The target was a family IA HAD hydrolase from Bifidobacteriaceae.

Target sequence: MVEMAQYGPQAVFFDMDGTIINSEPLWAQSERAIMKKYDIAWPAGLSARLQGTSLAYVAQALINLGLPLSQEETIDAMVSYVHQREAVQLPWIDGAQEFIGRIHQAGIPCLLVTGSPRILVENLVSQTPEGTFAGFICDDSLPDNRKKPLPDPYFAAASLLGIDPEDKKSMGRCLIFEDSAPGLKSASQTGAVVVRKIGETSTAFAEEGGQFMSVSSFEGMSVDDTALIMREAHEAGYVH

Starting minibinder: MFSRYREVSLDTRFFLFLRRRYPEIANSSDLGRFEVGGFEVVEKAAPLSPERKAEIVAAFRRALERAA

Here is the predicted structure of the unmutated complex.
Amino acid sequence: MVEMAQYGPQAVFFDMDGTIINSEPLWAQSERAIMKKYDIAWPAGLSARLQGTSLAYVAQALINLGLPLSQEETIDAMVSYVHQREAVQLPWIDGAQEFIGRIHQAGIPCLLVTGSPRILVENLVSQTPEGTFAGFICDDSLPDNRKKPLPDPYFAAASLLGIDPEDKKSMGRCLIFEDSAPGLKSASQTGAVVVRKIGETSTAFAEEGGQFMSVSSFEGMSVDDTALIMREAHEAGYVH
Amino acid sequence: MFSRYREVSLDTRFFLFLRRRYPEIANSSDLGRFEVGGFEVVEKAAPLSPERKAEIVAAFRRALERAA
């Protein structure tokens, strides 16, 4: 049996979109819904061009196609569309909610580290049992020049738990789940153990990150999984 | 290899096995689907041949049996 205190992570940081919720279809729907509302045709190839890009980039692309809104108004409309639907039902990735619950029940602090707007992160947190997340880092937590793919969001999350980002040994006891190229690049600069969550709709990027390993499913995953991953990363010299 | 972690999911055990035994494909962004004990690993571009997949699955199943 795995000894939890010897090998278990000190903290687990979760990316949100594409890692624990399958939110990409909702974002895509928001884009089409806004364009349809203003009778603007959806050109061939636009969806592929927009996939994985920032809200600001998406908003500007829609405006350039004739959307009669400001960038702020466009972003607000997309966020409102997604919020309304996630408030009714979060699109949990299979097994993610149960896995987070098991980590929390074991006394391991969990934080969300996401580029998503605060309202969406607060909605997700509000739909989990009180205390499930020890905190979160979201879009308005850091200035633009300190966001993913820079490691700053994960360092900020570690700091919320009193973990010194400059202490590579302490960072090496943290576990990060990420799904995206910018997120994996961000996480891999922290000294933490990084696991890529292979997504059902994440074939749009093929860039390798600096992850220790991948997983394809959270189903059946428990604290024992995290302990084995941490042990293997330590034995392989992946972390300090 | 896995005898001390029997309560670990097959997905985690498979990916750790893949990393250790087949490192050239375990870190690839193009990692393909595998069927091991009733689970699947998502396949990316440039999938492995059915014969190569069968070899890897058989090796994993032997590693699981040795750990039992």

Every structure and binding effect described here was computed rather than measured.

The first trial introduced Arg13Ala, Phe39Arg, Glu43Pro and Lys44Pro into the binder. Of the old residues, only Lys44 in the second strand had a steady contact, a hydrogen bond to target Ser202. The set was computed to be favorable and became the baseline. None of the new residues engaged the target consistently, but the binder shifted: its Arg4 formed a salt bridge with target Glu3, and its Tyr5 traded packing against target Arg231 for packing and a hydrogen bond with Glu232. The benefit may therefore have been indirect.

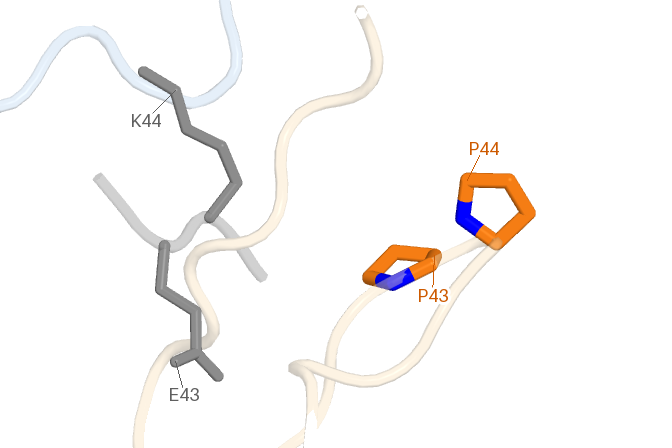
Lys44Pro and Glu43Pro, with the old binder overlaid on the new pose, old side chains gray and new ones orange; target residues, blue in close-ups, are too distant to appear. Each close-up shows one of several predicted models, with close polar atoms joined by dashes; the text goes by what most predictions agree on, which may be fewer bonds.

The second trial combined Glu7Pro, Thr12Ile, Ala26Ser and Ser29Asp. Thr12, in the binder's first helix, had hydrogen-bonded to target Asp225 and rested against Ile229, while the other three only grazed the target. Binding was predicted to diminish sharply, and the binder could not be placed reliably. Isoleucine lacks threonine's hydroxyl, so losing the bond to the aspartate was a plausible cause.

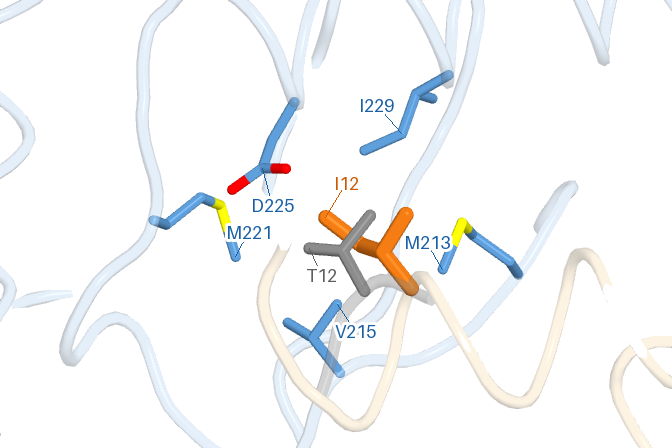
Thr12Ile beside target Met221, Asp225 and Ile229.

Next came Asp11His, Leu16Gln, Arg19Phe and Ser28Thr. Along the binder's first helix, Asp11 had hydrogen-bonded to target Ser216 and Ser217, Leu16 had nestled against target Phe212, Met213, Leu228 and Glu232, and Arg19 had bonded to the backbone of target Phe212. Binder Ser28 had no lasting contact. The mutations were expected to reduce affinity greatly, and no dependable binding mode emerged. They probably disrupted hydrogen bonds while putting a polar amide on a largely hydrophobic patch.

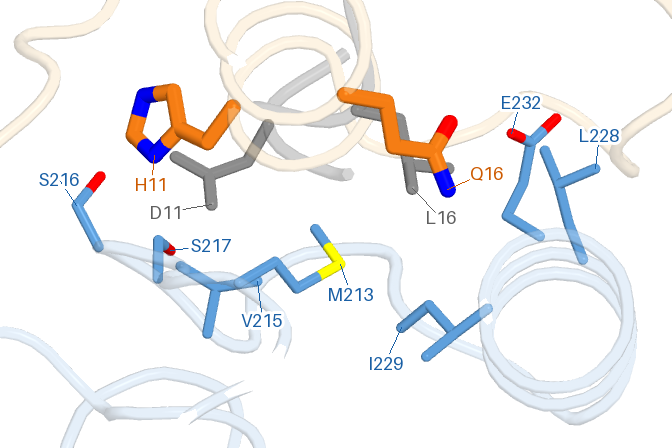
Leu16Gln and Asp11His overlaid on the baseline pose, near target Met213, Ser216, Ser217 and Leu228.

The fourth trial made Ser9Val, Asp11Ile, Phe15Glu and Asn27Leu. Binder Ser9, just before the first helix, had hydrogen-bonded to target Asp225, as Asp11 had to the target's serine pair. Phe15 had covered target Ile198 and Ser214 through Ser216, and Asn27 had bonded to target Gln211 and Ser214. This combination was computed to be strongly unfavorable, leaving the binder's position uncertain. Replacing three hydrogen-bonding side chains with hydrocarbons may have been responsible, as may the new charge beside target Ile198.

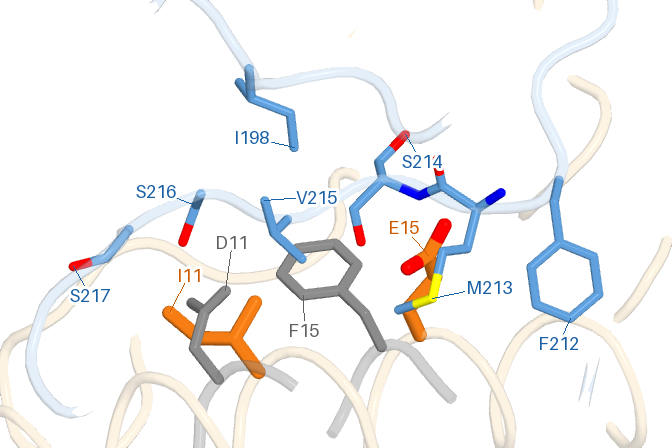
Phe15Glu and Asp11Ile overlaid on the baseline pose, near target Ile198, Ser214, Ser216 and Ser217.

Val8Tyr, Leu16Glu, Arg19Leu and Asn27Tyr followed. The binder's loop residue Val8 had lain against target Asp224, Asp225 and Leu228, and the other three had lined the target stretch from Gln211 to Ser214. The variant was predicted to diminish binding severely and yielded no trustworthy complex. Glutamate at binder position 16 would have faced both hydrophobic side chains and the like charge of target Glu232, a likely mismatch.

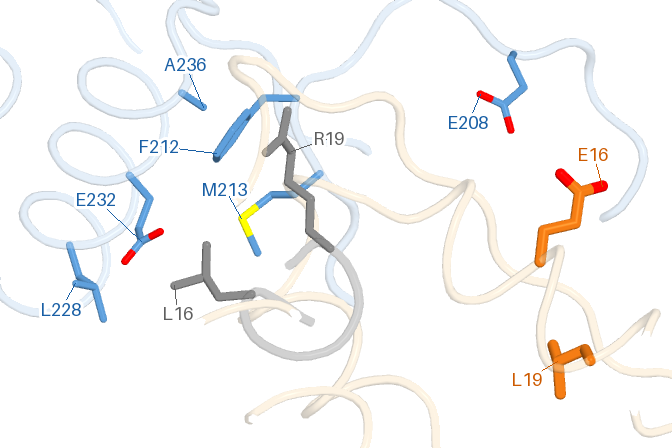
Leu16Glu and Arg19Leu overlaid on the baseline pose, near target Phe212, Met213, Leu228 and Glu232.

The sixth trial tested Arg4Ile, Glu7Leu and Phe15Ile. Binder Arg4 had paired with target Glu3 and touched Met4 and Leu228, Glu7 had been peripheral, and Phe15 had lain over target Ile198. Affinity was expected to be much reduced. Without a reliable model of the complex, the cause stayed unclear, though a β-branched isoleucine at position 15 may have suited the binder's helix poorly.

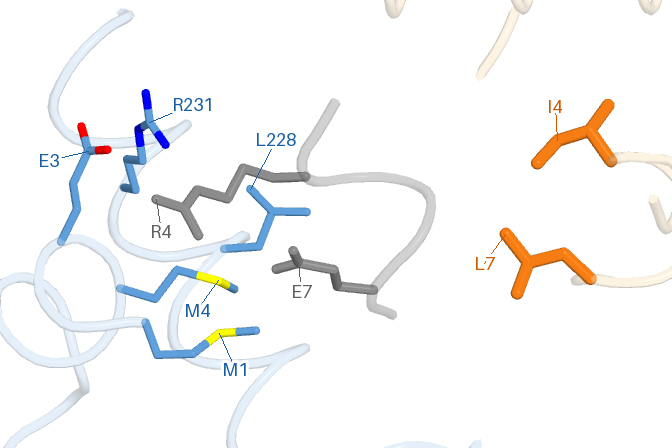
Arg4Ile and Glu7Leu overlaid on the baseline pose, near target Glu3, Met4, Leu228 and Arg231.

In the seventh trial, the mutations were Ser9Leu, Leu16His and Gly32Ile. Binder Ser9 had bonded to target Asp225 and Leu16 had occupied the hydrophobic patch, whereas Gly32 in the first strand had no regular partner. The result was computed to be highly unfavorable, with no well-defined interface. A missing hydroxyl at position 9 and a polar ring at position 16 were both plausible contributors.

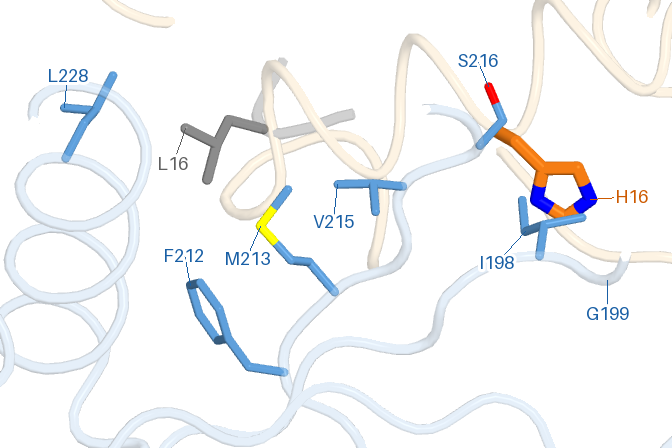
Leu16His overlaid on the baseline pose, near target Phe212, Met213 and Leu228.

The eighth trial brought Arg4Gly, Leu10Val, Gly32Val and Glu40Arg. Only Arg4 had engaged the target steadily, pairing with its Glu3 but also sitting near its positively charged Arg231. These mutations were predicted to boost binding and were carried forward. Binder Gly4 merely brushed target Leu228, but the backbone of neighboring Ser3 gained a hydrogen bond to target Arg231. Binder Leu31 met target Ile198, while binder Asn27 lost some contacts. Relief of charge repulsion may have outweighed the lost salt bridge, although removing the arginine had not sufficed in the set containing Arg4Ile.

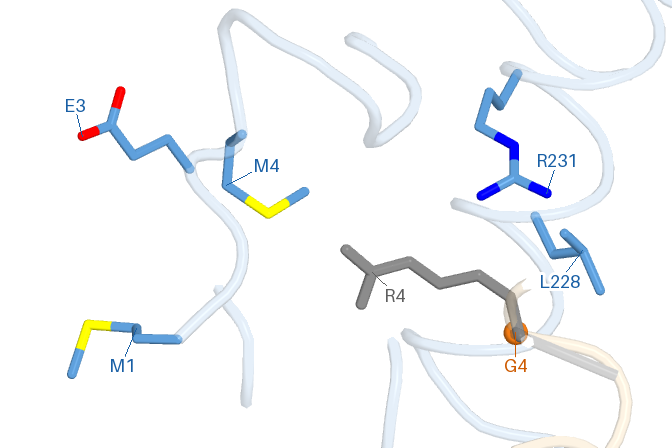
Arg4Gly beside target Glu3, Met4, Leu228 and Arg231.

Ser9Tyr, Asp11Thr, Arg39Asn and Pro43His were then applied to this baseline. Binder Ser9 had fitted against target Gly220 and Met221 while bonding to Asp225, and Asp11 had held the target's serine pair. In the binder's second strand, Arg39 had skimmed target Glu219 and Pro43 had touched Ile198. The set was expected to reduce affinity substantially, and its docking was unresolved. Tyrosine was probably too bulky for the serine's niche, and threonine a poor substitute for a carboxylate.

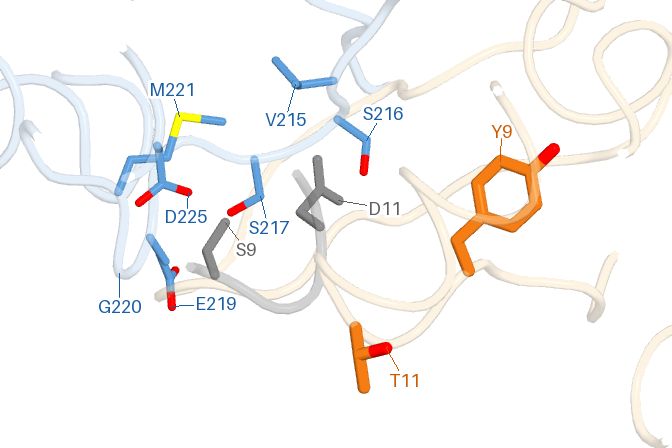
Ser9Tyr and Asp11Thr overlaid on the baseline pose, near target Ser216, Ser217, Met221 and Asp225.

The tenth trial changed the first helix through Thr12Val, Leu16Gly and Arg20Gln. Thr12 had bonded to target Asp225, Leu16 had filled the hydrophobic patch, and Arg20 had formed salt bridges with target Glu232 and Glu235. Binding was predicted to diminish markedly, with no credible placement of the binder. Each mutation presumably removed something useful: a hydroxyl, a nonpolar side chain and a positive charge. Glycine also tends to destabilize helices.

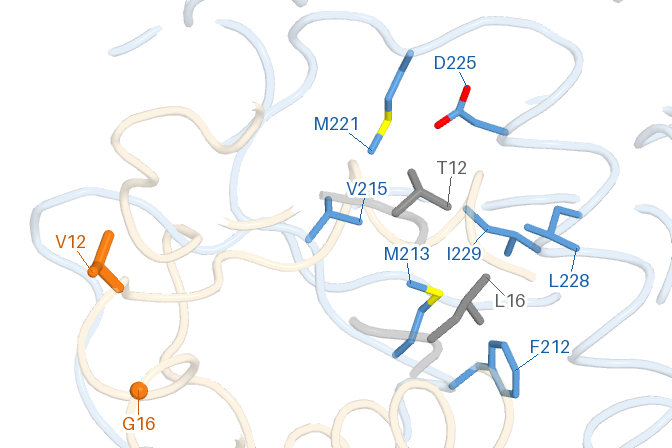
Thr12Val and Leu16Gly overlaid on the baseline pose, near target Phe212, Met213, Asp225 and Ile229.

The eleventh trial joined Val8Leu, Asp11Lys and Ser29Asp. Val8 had leaned on the target helix around Asp225, Asp11 had bonded to the target's serine pair, and the loop residue Ser29 had bonded to the backbone of target Phe205. The trio was computed to be very unfavorable, and its contacts could not be assigned. Lysine cannot accept hydrogen bonds as aspartate does, which offered one likely explanation.

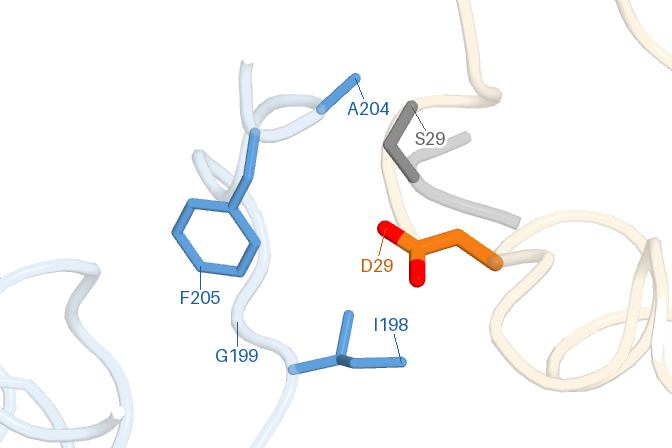
Ser29Asp overlaid on the baseline pose, near target Ala204 and Phe205.

Phe15Ser, Val41Ile and Ala59Asp made up the twelfth trial. Phe15 had spread across target Ile198 and Ser214 through Ser216, Val41 had just reached target Ser216, and Ala59 in the third helix had no stable contact. The variant was expected to enhance affinity greatly and became the baseline. Binder Ser15 hydrogen-bonded to the backbone of target Ser214, while the other two stayed marginal or out of contact. Binder Asp11, Leu16 and Leu31 gained packing against target Val215, Ile229 and Thr203, respectively, though Ser29 lost its packing against target Phe205. A small polar residue may have let the helix settle more snugly, but its effect was not isolated.

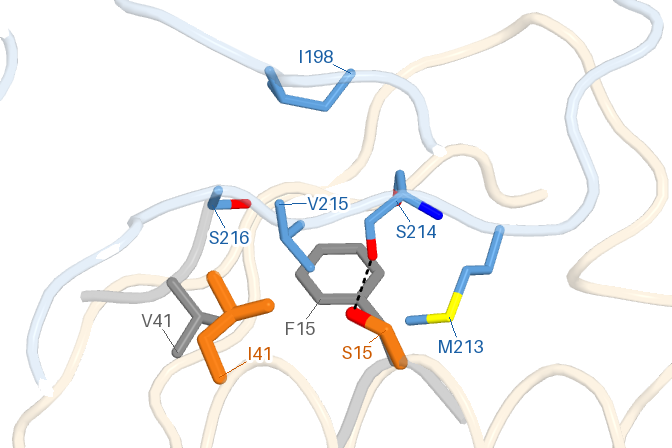
Phe15Ser and Val41Ile beside target Ile198, Ser214, Val215 and Ser216.

The thirteenth trial comprised Ser9Thr, Leu16Arg, Leu31Arg and Ile41Val. Binder Ser9 had still bonded to target Asp225, and Leu16 had sat on the hydrophobic patch. Leu31 had contacted target Ile198, Ser202 and Thr203, and Ile41 had grazed target Ser216. The changes were predicted to diminish binding steeply, and no convincing arrangement was found. Putting charged arginines in place of two packed leucines seemed the likeliest cause.

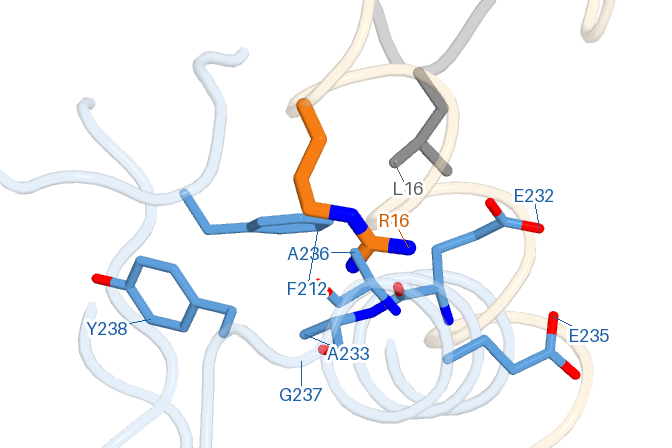
Leu16Arg overlaid on the baseline pose, near target Phe212, Glu232 and Glu235.

The fourteenth trial paired Asn27Arg with Pro43Val. By then, Asn27 in the second helix only skimmed target Glu208, and Pro43 lightly touched target Ser214 and Ser216. The pair was computed to be favorable and was kept. Contacts remained faint, Arg27 with target Glu208 and Val43 with target Ile198 and Ser214, and binder Leu16 lost its packing against target Ile229. These contacts did not explain the gain, though charge attraction or valine's preference for strands might have helped.

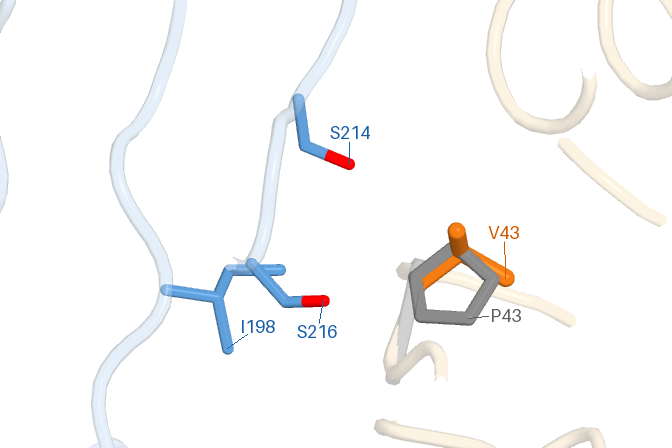
Pro43Val beside target Ile198, Ser214 and Ser216.

The fifteenth trial introduced Gly4Trp, Asp11Thr, Thr12Met and Pro44His. Gly4 had hardly met the target, Asp11 and Thr12 had hydrogen-bonded to target Ser216 and Asp225, respectively, and Pro44 had rested on target Ile198 and Ser214. Affinity was expected to be greatly reduced. Binder Trp4 and Met12 packed broadly, and His44 bonded to target Arg196, Gln211 and Ser214. However, the hydrogen bonds from binder positions 3, 11 and 12 disappeared, suggesting that the added contacts could not replace them.

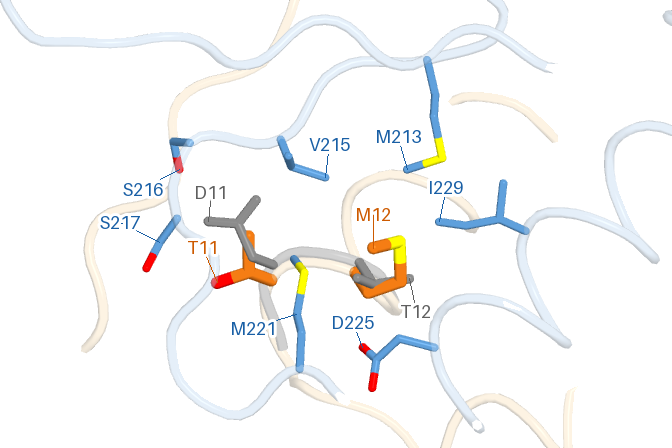
Thr12Met and Asp11Thr beside target Ser216, Met221, Asp225 and Ile229.

The best design came from the fourteenth trial and was predicted to boost binding greatly over the start. It carried Arg4Gly, Leu10Val, Arg13Ala, Phe15Ser, Asn27Arg, Gly32Val, Phe39Arg, Glu40Arg, Val41Ile, Glu43Val, Lys44Pro and Ala59Asp.

Final sequence: MFSGYREVSVDTAFSLFLRRRYPEIARSSDLVRFEVGGRRIVVPAAPLSPERKAEIVADFRRALERAA

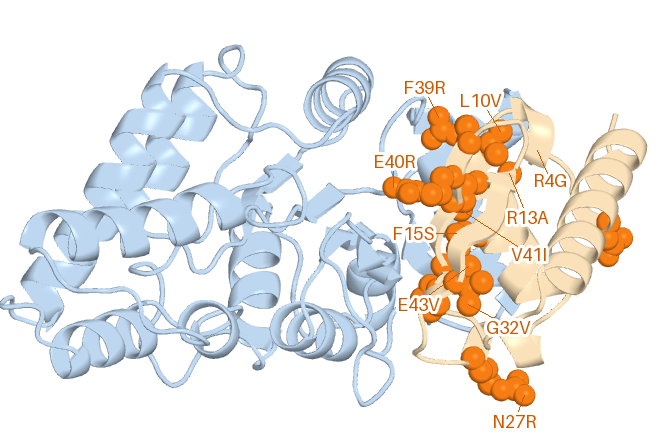
The final complex, with the target pale blue, the binder pale orange and side chains that differ from the start as orange spheres.

Overall, the predictions favored a binder anchored by its first helix and the preceding loop, although grouped mutations left individual roles inferred. They favored small hydroxyl side chains at binder positions 9 and 12 for target Asp225, aspartate at 11 for target Ser216, and serine at 15 for the backbone of target Ser214. Leucine suited position 16, against target Phe212, Met213 and Leu228, and position 31, against target Ile198. Binder Arg19 and Arg20 engaged the target's Phe212 backbone and Glu232, while binder Tyr5 and Val8 covered target Leu228, and binder Val42 and Pro44 met target Ile198. The predictions disfavored sets that put polar or charged residues in place of those leucines, or that traded the short hydrogen-bonding side chains at positions 9, 11 and 12 for bulkier or hydrophobic ones.